# Fitting a nanobody to a Leuconostoc helix-turn-helix protein

A lone tryptophan, with its broad aromatic side chain, sits in a loop of this target, a helix-turn-helix domain-containing protein from Leuconostoc. The binder is a nanobody, whose framework carries the variable loops CDR1, CDR2 and CDR3.

Target sequence: MNRLKELREKQKISLAKLSKILKNKYSQNPSPQTLMRYEKEENQPRTDIFESLADYFDVDPEYLVGWSDIKRKNAQ

Starting nanobody: ELQLVESGGGLVQAGGSLTVSCAASGFTLSGSMYGWSRQAPGKERELVAAILFSGRTTYADTVKGRFTISRDNAKNTLYLQMNSLKPEDTAMYYCAAYGDDYSNDNGDPQIYWGQGTQVTVSG

Here is the predicted structure of the unmutated complex.
């Protein structure tokens, strides 16, 4: 159970806005519909898109994918 | 062509140890995230251990200190060493891989799951 929808909704941004953020900041172009499929776990993001989402939301990858309860980057 | 095959499950007495393995083909472990999940009958599938993109390991609280996840890049195989087993550890254990080391015509990478290996802890 990924946390993408939870994190996006906490920031009160639309799927379209998130798509633009990924395009503008990370040079990545998933459509809003593709992002919706990621939220529903119908498709999975590529590793670069997944890492960009974790970076944007400032969380560790294991938190985003739902493998950890720890929210912050904890790589050290 | 991308395959994960678990092995090493079986029946073990409480307090015992068991190692389960997950052989990966069609992609390289060093560029991916890997995990072991388990599912007992009538329960949700839960993650028990993972190796993250960075190489760091993480564990569920219920197995911390008893289970160890590792990988052997030369054999392209993921391991879960399970010590001090309890009846509550009884479950089907699935390995998973998440990464984009394999590509085809514009295909998105997937989370790949193995078929599972049964671990039964009696006593």

All structures and binding outcomes here are computed, not measured in the lab. Residues are numbered sequentially along each chain rather than by an antibody scheme. Every change is made to the nanobody, on the current lead, meaning the best design so far. Initially that is the starting design, whose placement on the target is too uncertain to assign contacts.

## Step 1: Y98E

An acidic glutamate replaces a CDR3 tyrosine whose partners are unknown. In the prediction, the Y98E variant looks like a worse binder than the current lead. Its placement is also uncertain, so no contact explains the loss.

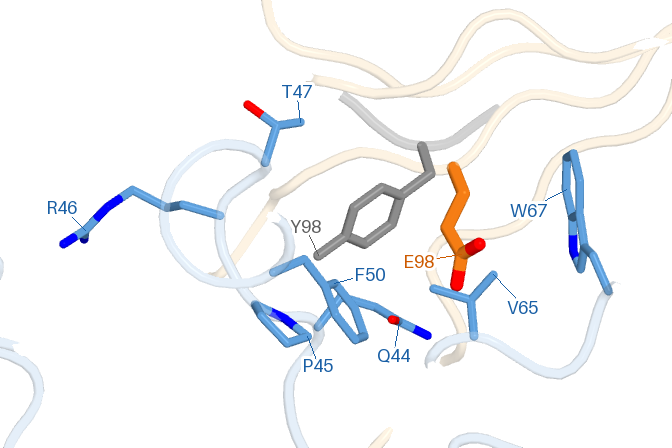
Y98E is shown with target P45, F50 and W67, the old side chain in gray, the new one in orange and target residues in blue. Here and below, any dashes link polar atoms that lie close in one sampled model; the description keeps to bonds found in a majority of the models.

## Step 2: A50P and I111L

Proline enters CDR2, and a CDR3 isoleucine becomes leucine. When introduced together, these changes are predicted to impair binding. Proline restricts the backbone, but neither change can be blamed separately.

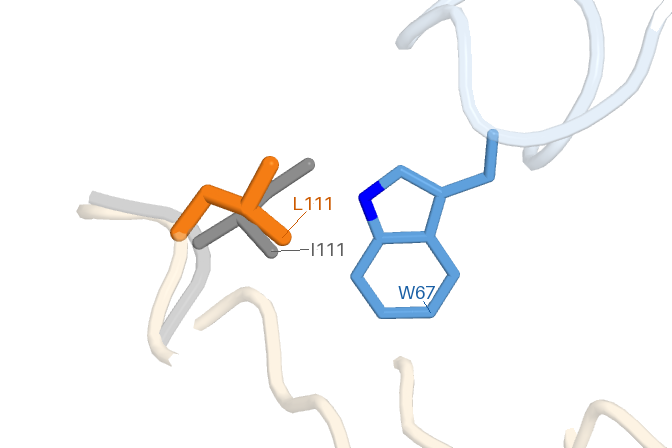
I111L is shown with target W67, the old binder overlaid on the new pose.

## Step 3: G35K

A CDR1 glycine gains a long, positively charged side chain. Against the target, G35K is expected to perform worse than the current lead. Lysine may lack room here, though no reliable pose confirms this.

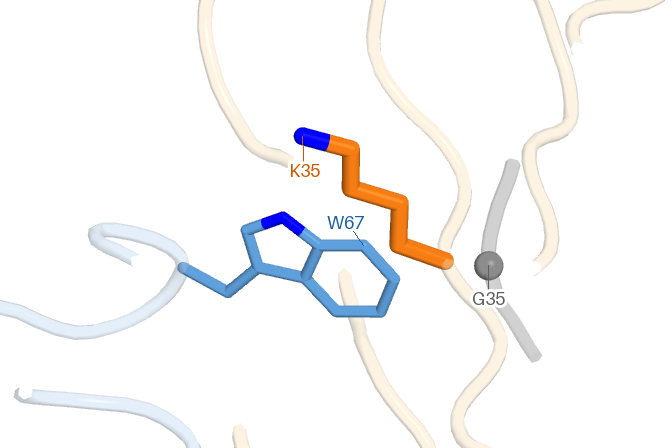
G35K is shown with target W67.

## Step 4: L52I and Y98E

A conservative CDR2 swap accompanies glutamate at 98. In terms of predicted binding, the pair makes the nanobody inferior to the current lead. Contacts remain unclear, and since Y98E also loses alone, this says little about L52I.

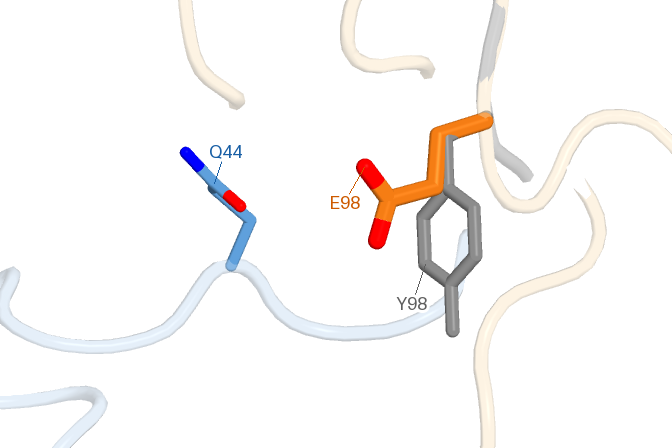
Y98E is shown with target Q44, the old binder overlaid on the new pose.

## Step 5: F53L and I111S

CDR2 gives up an aromatic ring, and a hydrophobic CDR3 residue becomes small and polar. If both changes are applied, binding is predicted to go down. There are no dependable contacts to say why.

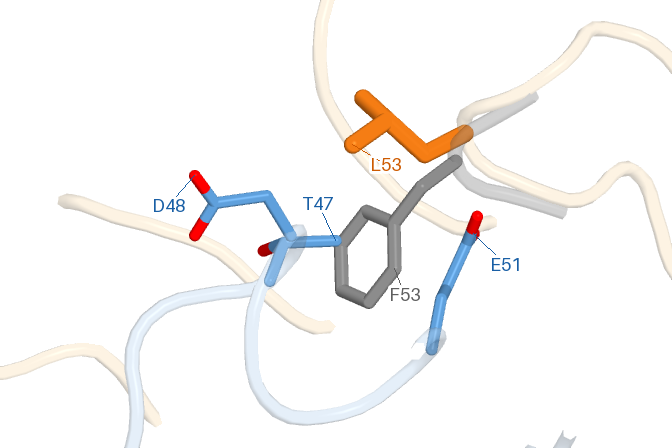
F53L is shown with target T47, D48 and E51, the old binder overlaid on the new pose.

## Step 6: F53M and Y98W

Flexible methionine replaces one ring, while tryptophan enlarges the other. As modelled, this variant looks like a worse binder than the current lead. The pose stays unresolved, as does the cause.

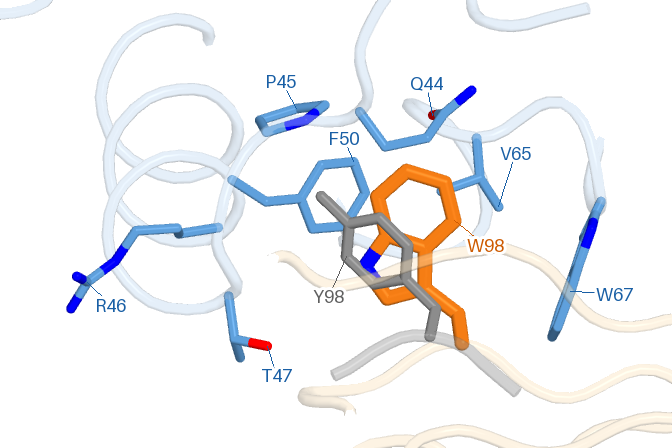
Y98W is shown with target P45, F50, V65 and W67.

## Step 7: Y98R and D108G

CDR3 gains a positive charge and sheds a negative one. Introduced together, these changes impair computed binding. Their effects cannot be separated or traced to contacts.

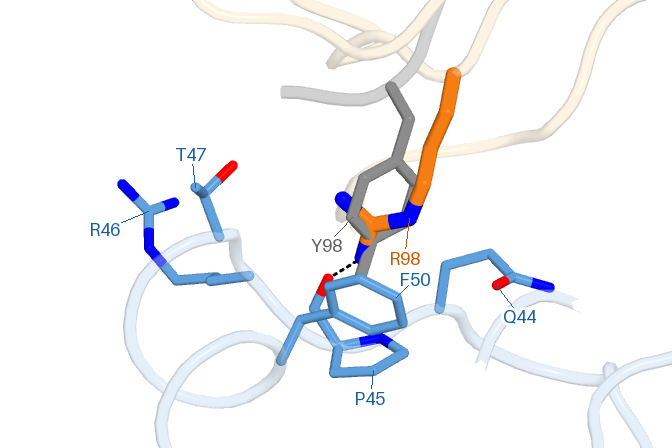
Y98R is shown with target Q44, P45, R46 and F50.

## Step 8: D100L

Hydrophobic leucine replaces a CDR3 aspartate. Against the target, D100L is predicted to perform worse than the current lead. No trustworthy pose offers a reason, and the starting design still leads.

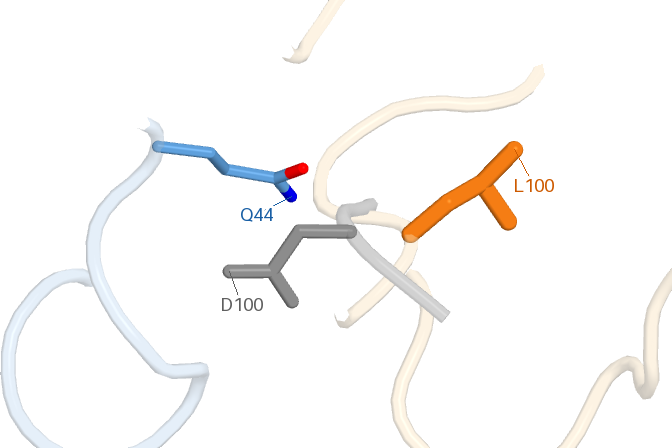
D100L is shown with target Q44, the old binder overlaid on the new pose.

## Step 9: Y34M and P109G

A CDR1 tyrosine becomes methionine, and a CDR3 proline becomes glycine. In terms of predicted binding, the pair makes the nanobody superior to the current lead, and both changes are kept.

The complex can now be interpreted. Binder M34 only grazes target W67, while binder G109 forms backbone-to-backbone hydrogen bonds with target Q44 and P45. Glycine supplies flexibility and a backbone NH that proline lacks, which plausibly permits this pairing, although M34 may also contribute.

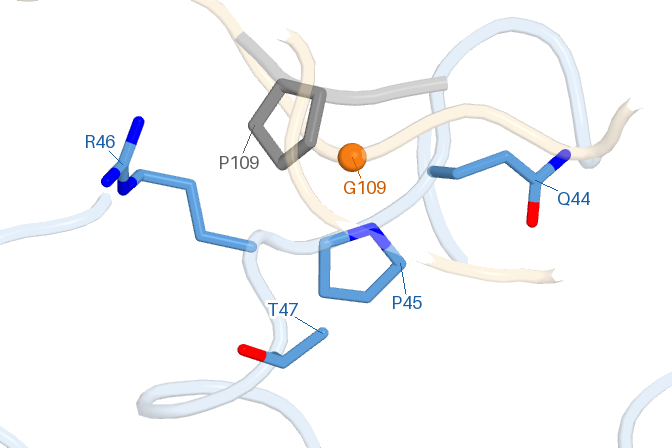
P109G is shown with target Q44, P45, R46 and T47.

## Step 10: Y98F

This change removes the hydroxyl from binder Y98, which hydrogen-bonds to the backbone of target P45 and rests against target P45, F50 and V65. As modelled, Y98F looks like neither a better nor a worse binder, so tyrosine stays.

Phenylalanine lies against target Q44, P45, F50 and W67 without that hydrogen bond, suggesting that the ring matters more than the hydroxyl.

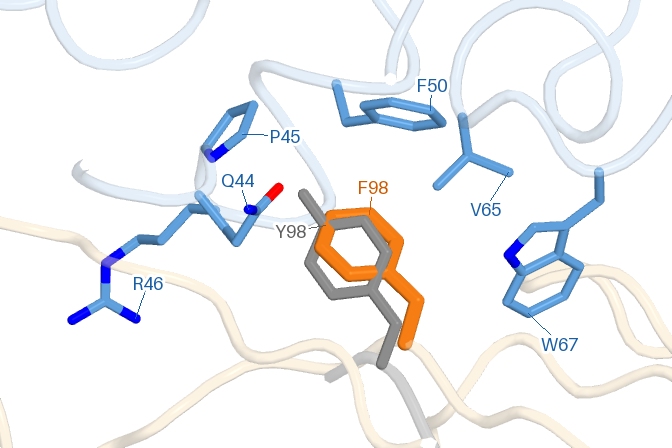
Y98F is shown with target Q44, P45, F50 and W67.

## Step 11: Y98N

A small amide replaces the same tyrosine, the neighbor of target P45, F50 and V65. When introduced into this binder, Y98N is predicted to impair binding, and it is dropped. The pose becomes uncertain, consistent with the ring helping to seat CDR3.

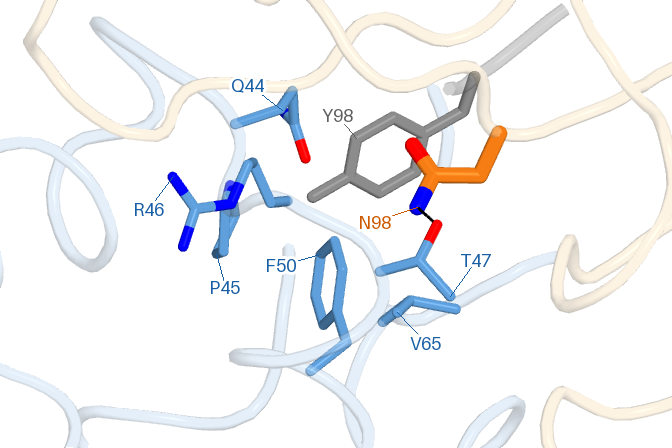
Y98N is shown with target P45, F50 and V65.

## Step 12: D105N

Binder D105, in CDR3, only brushes target R46 and here becomes neutral asparagine. Against the target, D105N is predicted to perform better, and it becomes the current lead.

Asparagine has no consistent target partner, so the contacts do not explain the gain. An indirect effect on loop shape is possible.

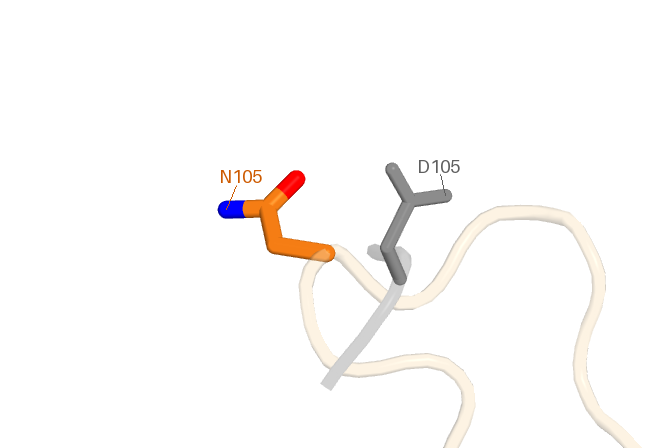
D105N is shown with the old binder overlaid on the new pose and no target residue near enough to draw.

## Step 13: F53L and Y98D

Both rings are removed. Binder F53 lies against target T47, F50 and E51, while binder Y98 meets target F50, V65 and W67 and hydrogen-bonds to the P45 backbone. In terms of predicted binding, the pair makes the nanobody far inferior to the current lead.

No reliable placement remains. Stripping aromatic partners from target F50 is a plausible cause, though each change's share is unknown.

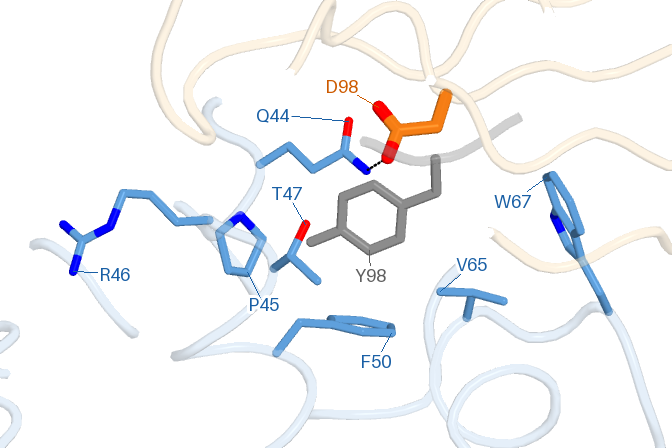
Y98D is shown with target P45, F50, V65 and W67.

## Step 14: I111L

Binder I111, which rests against target Q44, becomes its isomer leucine. If this change is applied, binding is predicted to go up sharply, and the variant becomes the current lead.

Leucine keeps target Q44 and also reaches V65 and W67, while binder Y98 trades target V65 for Q44. Branching farther from the backbone probably lets leucine fit this hydrophobic patch. The loss in step 2 may therefore reflect A50P or the different background.

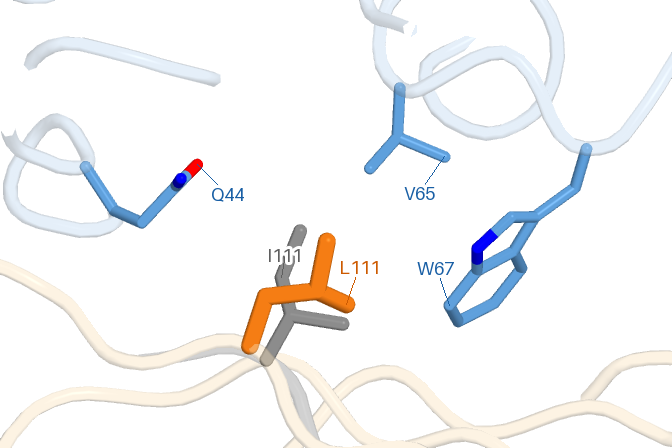
I111L is shown with target Q44, V65 and W67.

## Step 15: Y59W and G109I

Larger side chains replace residues that bind through their backbones: binder Y59 in CDR2 hydrogen-bonds to target K73, and binder G109 to target Q44 and P45. In the prediction, this variant looks like a far worse binder than the current lead.

Its pose is unreliable. Isoleucine may obstruct the close backbone pairing, but tryptophan could also be responsible.

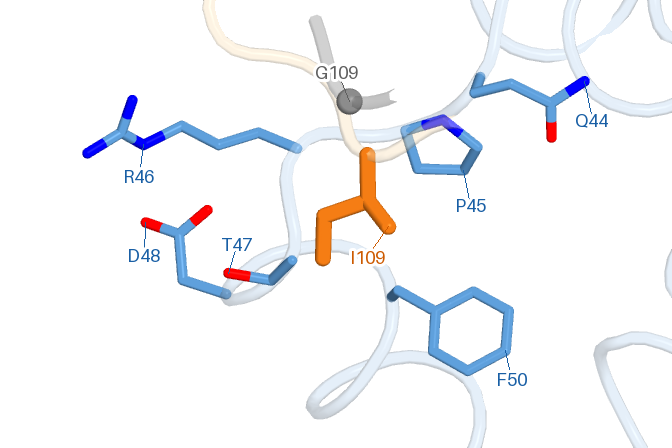
G109I is shown with target Q44, P45 and R46, the variant overlaid on the earlier pose.

## Step 16: F53Y and G109K

Binder F53, against target T47, F50 and E51, gains a hydroxyl, and lysine replaces the glycine paired with target Q44 and P45. When introduced together, these changes are predicted to impair binding severely.

The placement is again uncertain. This fits a need for glycine at 109, without clearing F53Y.

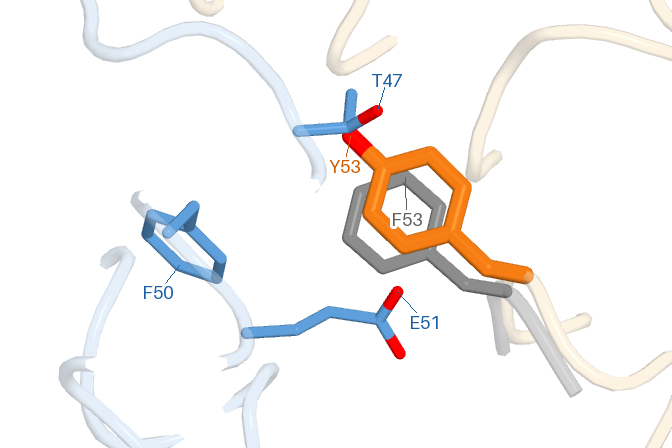
F53Y is shown with target T47, F50 and E51, the variant overlaid on the earlier pose.

## Step 17: L52Y and F53H

Binder L52, which skims target P61 and E62, becomes tyrosine. Histidine replaces the phenylalanine against target T47, F50 and E51. This variant is expected to perform far worse than the current lead.

Tyrosine contacts target P61 and hydrogen-bonds to E62, but histidine merely grazes target E51. Binder Y98 picks up target T47 and W67, while binder L111 loses target Q44. The added contacts apparently cannot make up for the lost packing.

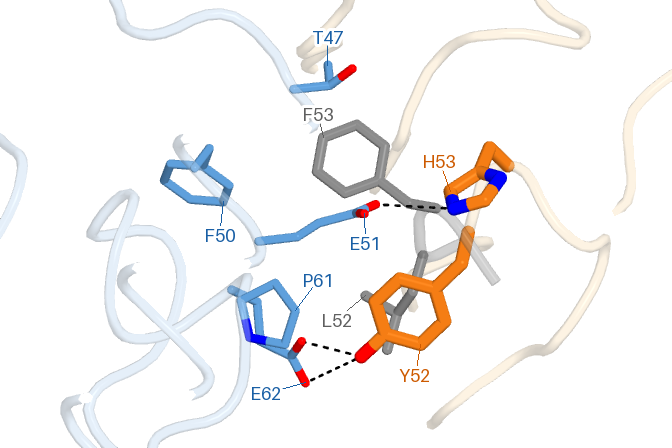
L52Y and F53H are shown with target T47, F50, E51, P61 and E62.

## Step 18: F53D and Y98H

Aspartate replaces the ring against target T47, F50 and E51. Histidine replaces binder Y98, which meets target Q44, F50 and the P45 backbone. In terms of predicted binding, the pair makes the nanobody inferior to the current lead.

Aspartate finds no lasting partner, while histidine retains target F50 and the hydrogen bond to P45. Binder R56 gains a salt bridge to target E62, binder T58 reaches target E62 and K73, and binder E44 no longer sits near the like-charged target D69. These shifts may cushion the loss of phenylalanine.

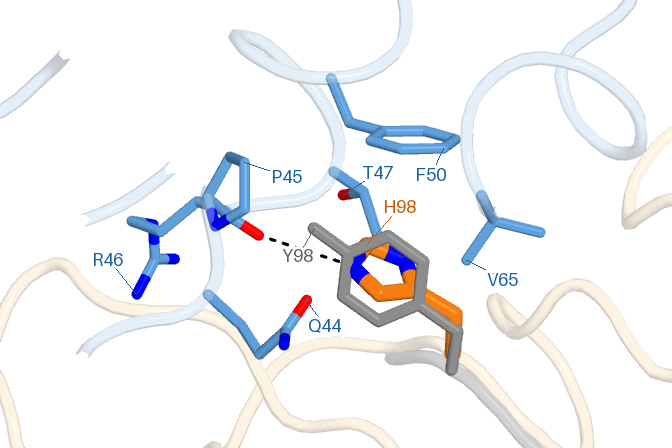
Y98H is shown with target Q44, P45 and F50.

## Step 19: Y59Q and D108G

Binder Y59, whose backbone hydrogen-bonds to target K73, becomes glutamine. Binder D108, hydrogen-bonded to target N43, becomes glycine. If both changes are applied, binding is predicted to stay about flat, so neither is kept.

Glutamine preserves the backbone bond, glycine only brushes target Q44, P45 and R46, and binder L111 loses target V65. The original side chains seem dispensable, unless opposing effects cancel.

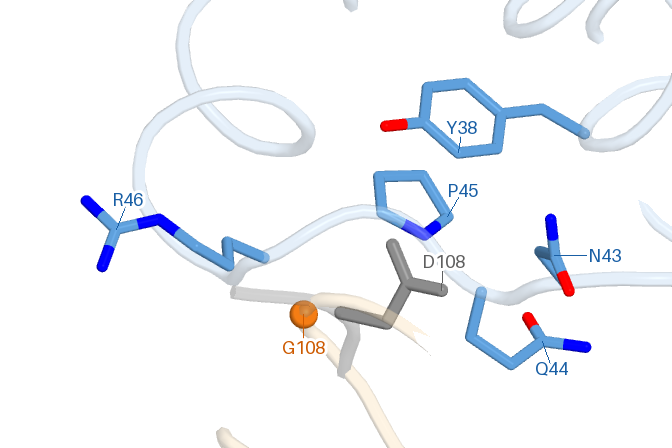
D108G is shown with target N43, Q44, P45 and R46.

## What this target wants from a binder

The best design is the step 14 variant, carrying Y34M, D105N, P109G and I111L. Its predicted binding is far better than that of the start, although the modelled interface is only moderately confident.

Final nanobody: ELQLVESGGGLVQAGGSLTVSCAASGFTLSGSMMGWSRQAPGKERELVAAILFSGRTTYADTVKGRFTISRDNAKNTLYLQMNSLKPEDTAMYYCAAYGDDYSNNNGDGQLYWGQGTQVTVSG

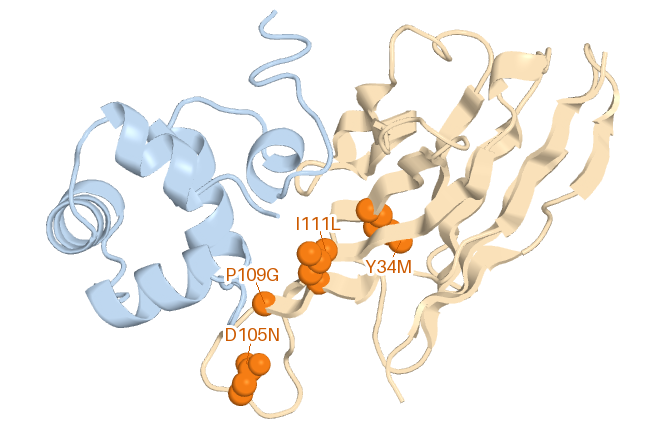
The final complex shows the target in pale blue and the binder in pale orange, with side chains that differ from the start as orange spheres.

The predictions favor hydrophobic cover for target W67, supplied by binder M33, L47, A96, L111 and W113. Leucine at 111 gives the largest gain from a single change. Around target F50, they favor phenylalanine at binder position 53 and tyrosine or phenylalanine at 98.

The favored design also has glycine at 109, introduced alongside M34, pairing with the backbone of target Q44 and P45, and asparagine rather than aspartate at 105. Binder D100 hydrogen-bonds to target T47, and binder D61 forms a salt bridge with target K73. Binder positions 59 and 108 appear more tolerant.

The predictions discourage small polar or charged residues at binder position 98 and, in the starting background, lysine at 35 or leucine at 100. They also argue against replacing binder F53 or adding bulk at 109, though that evidence comes only from paired changes.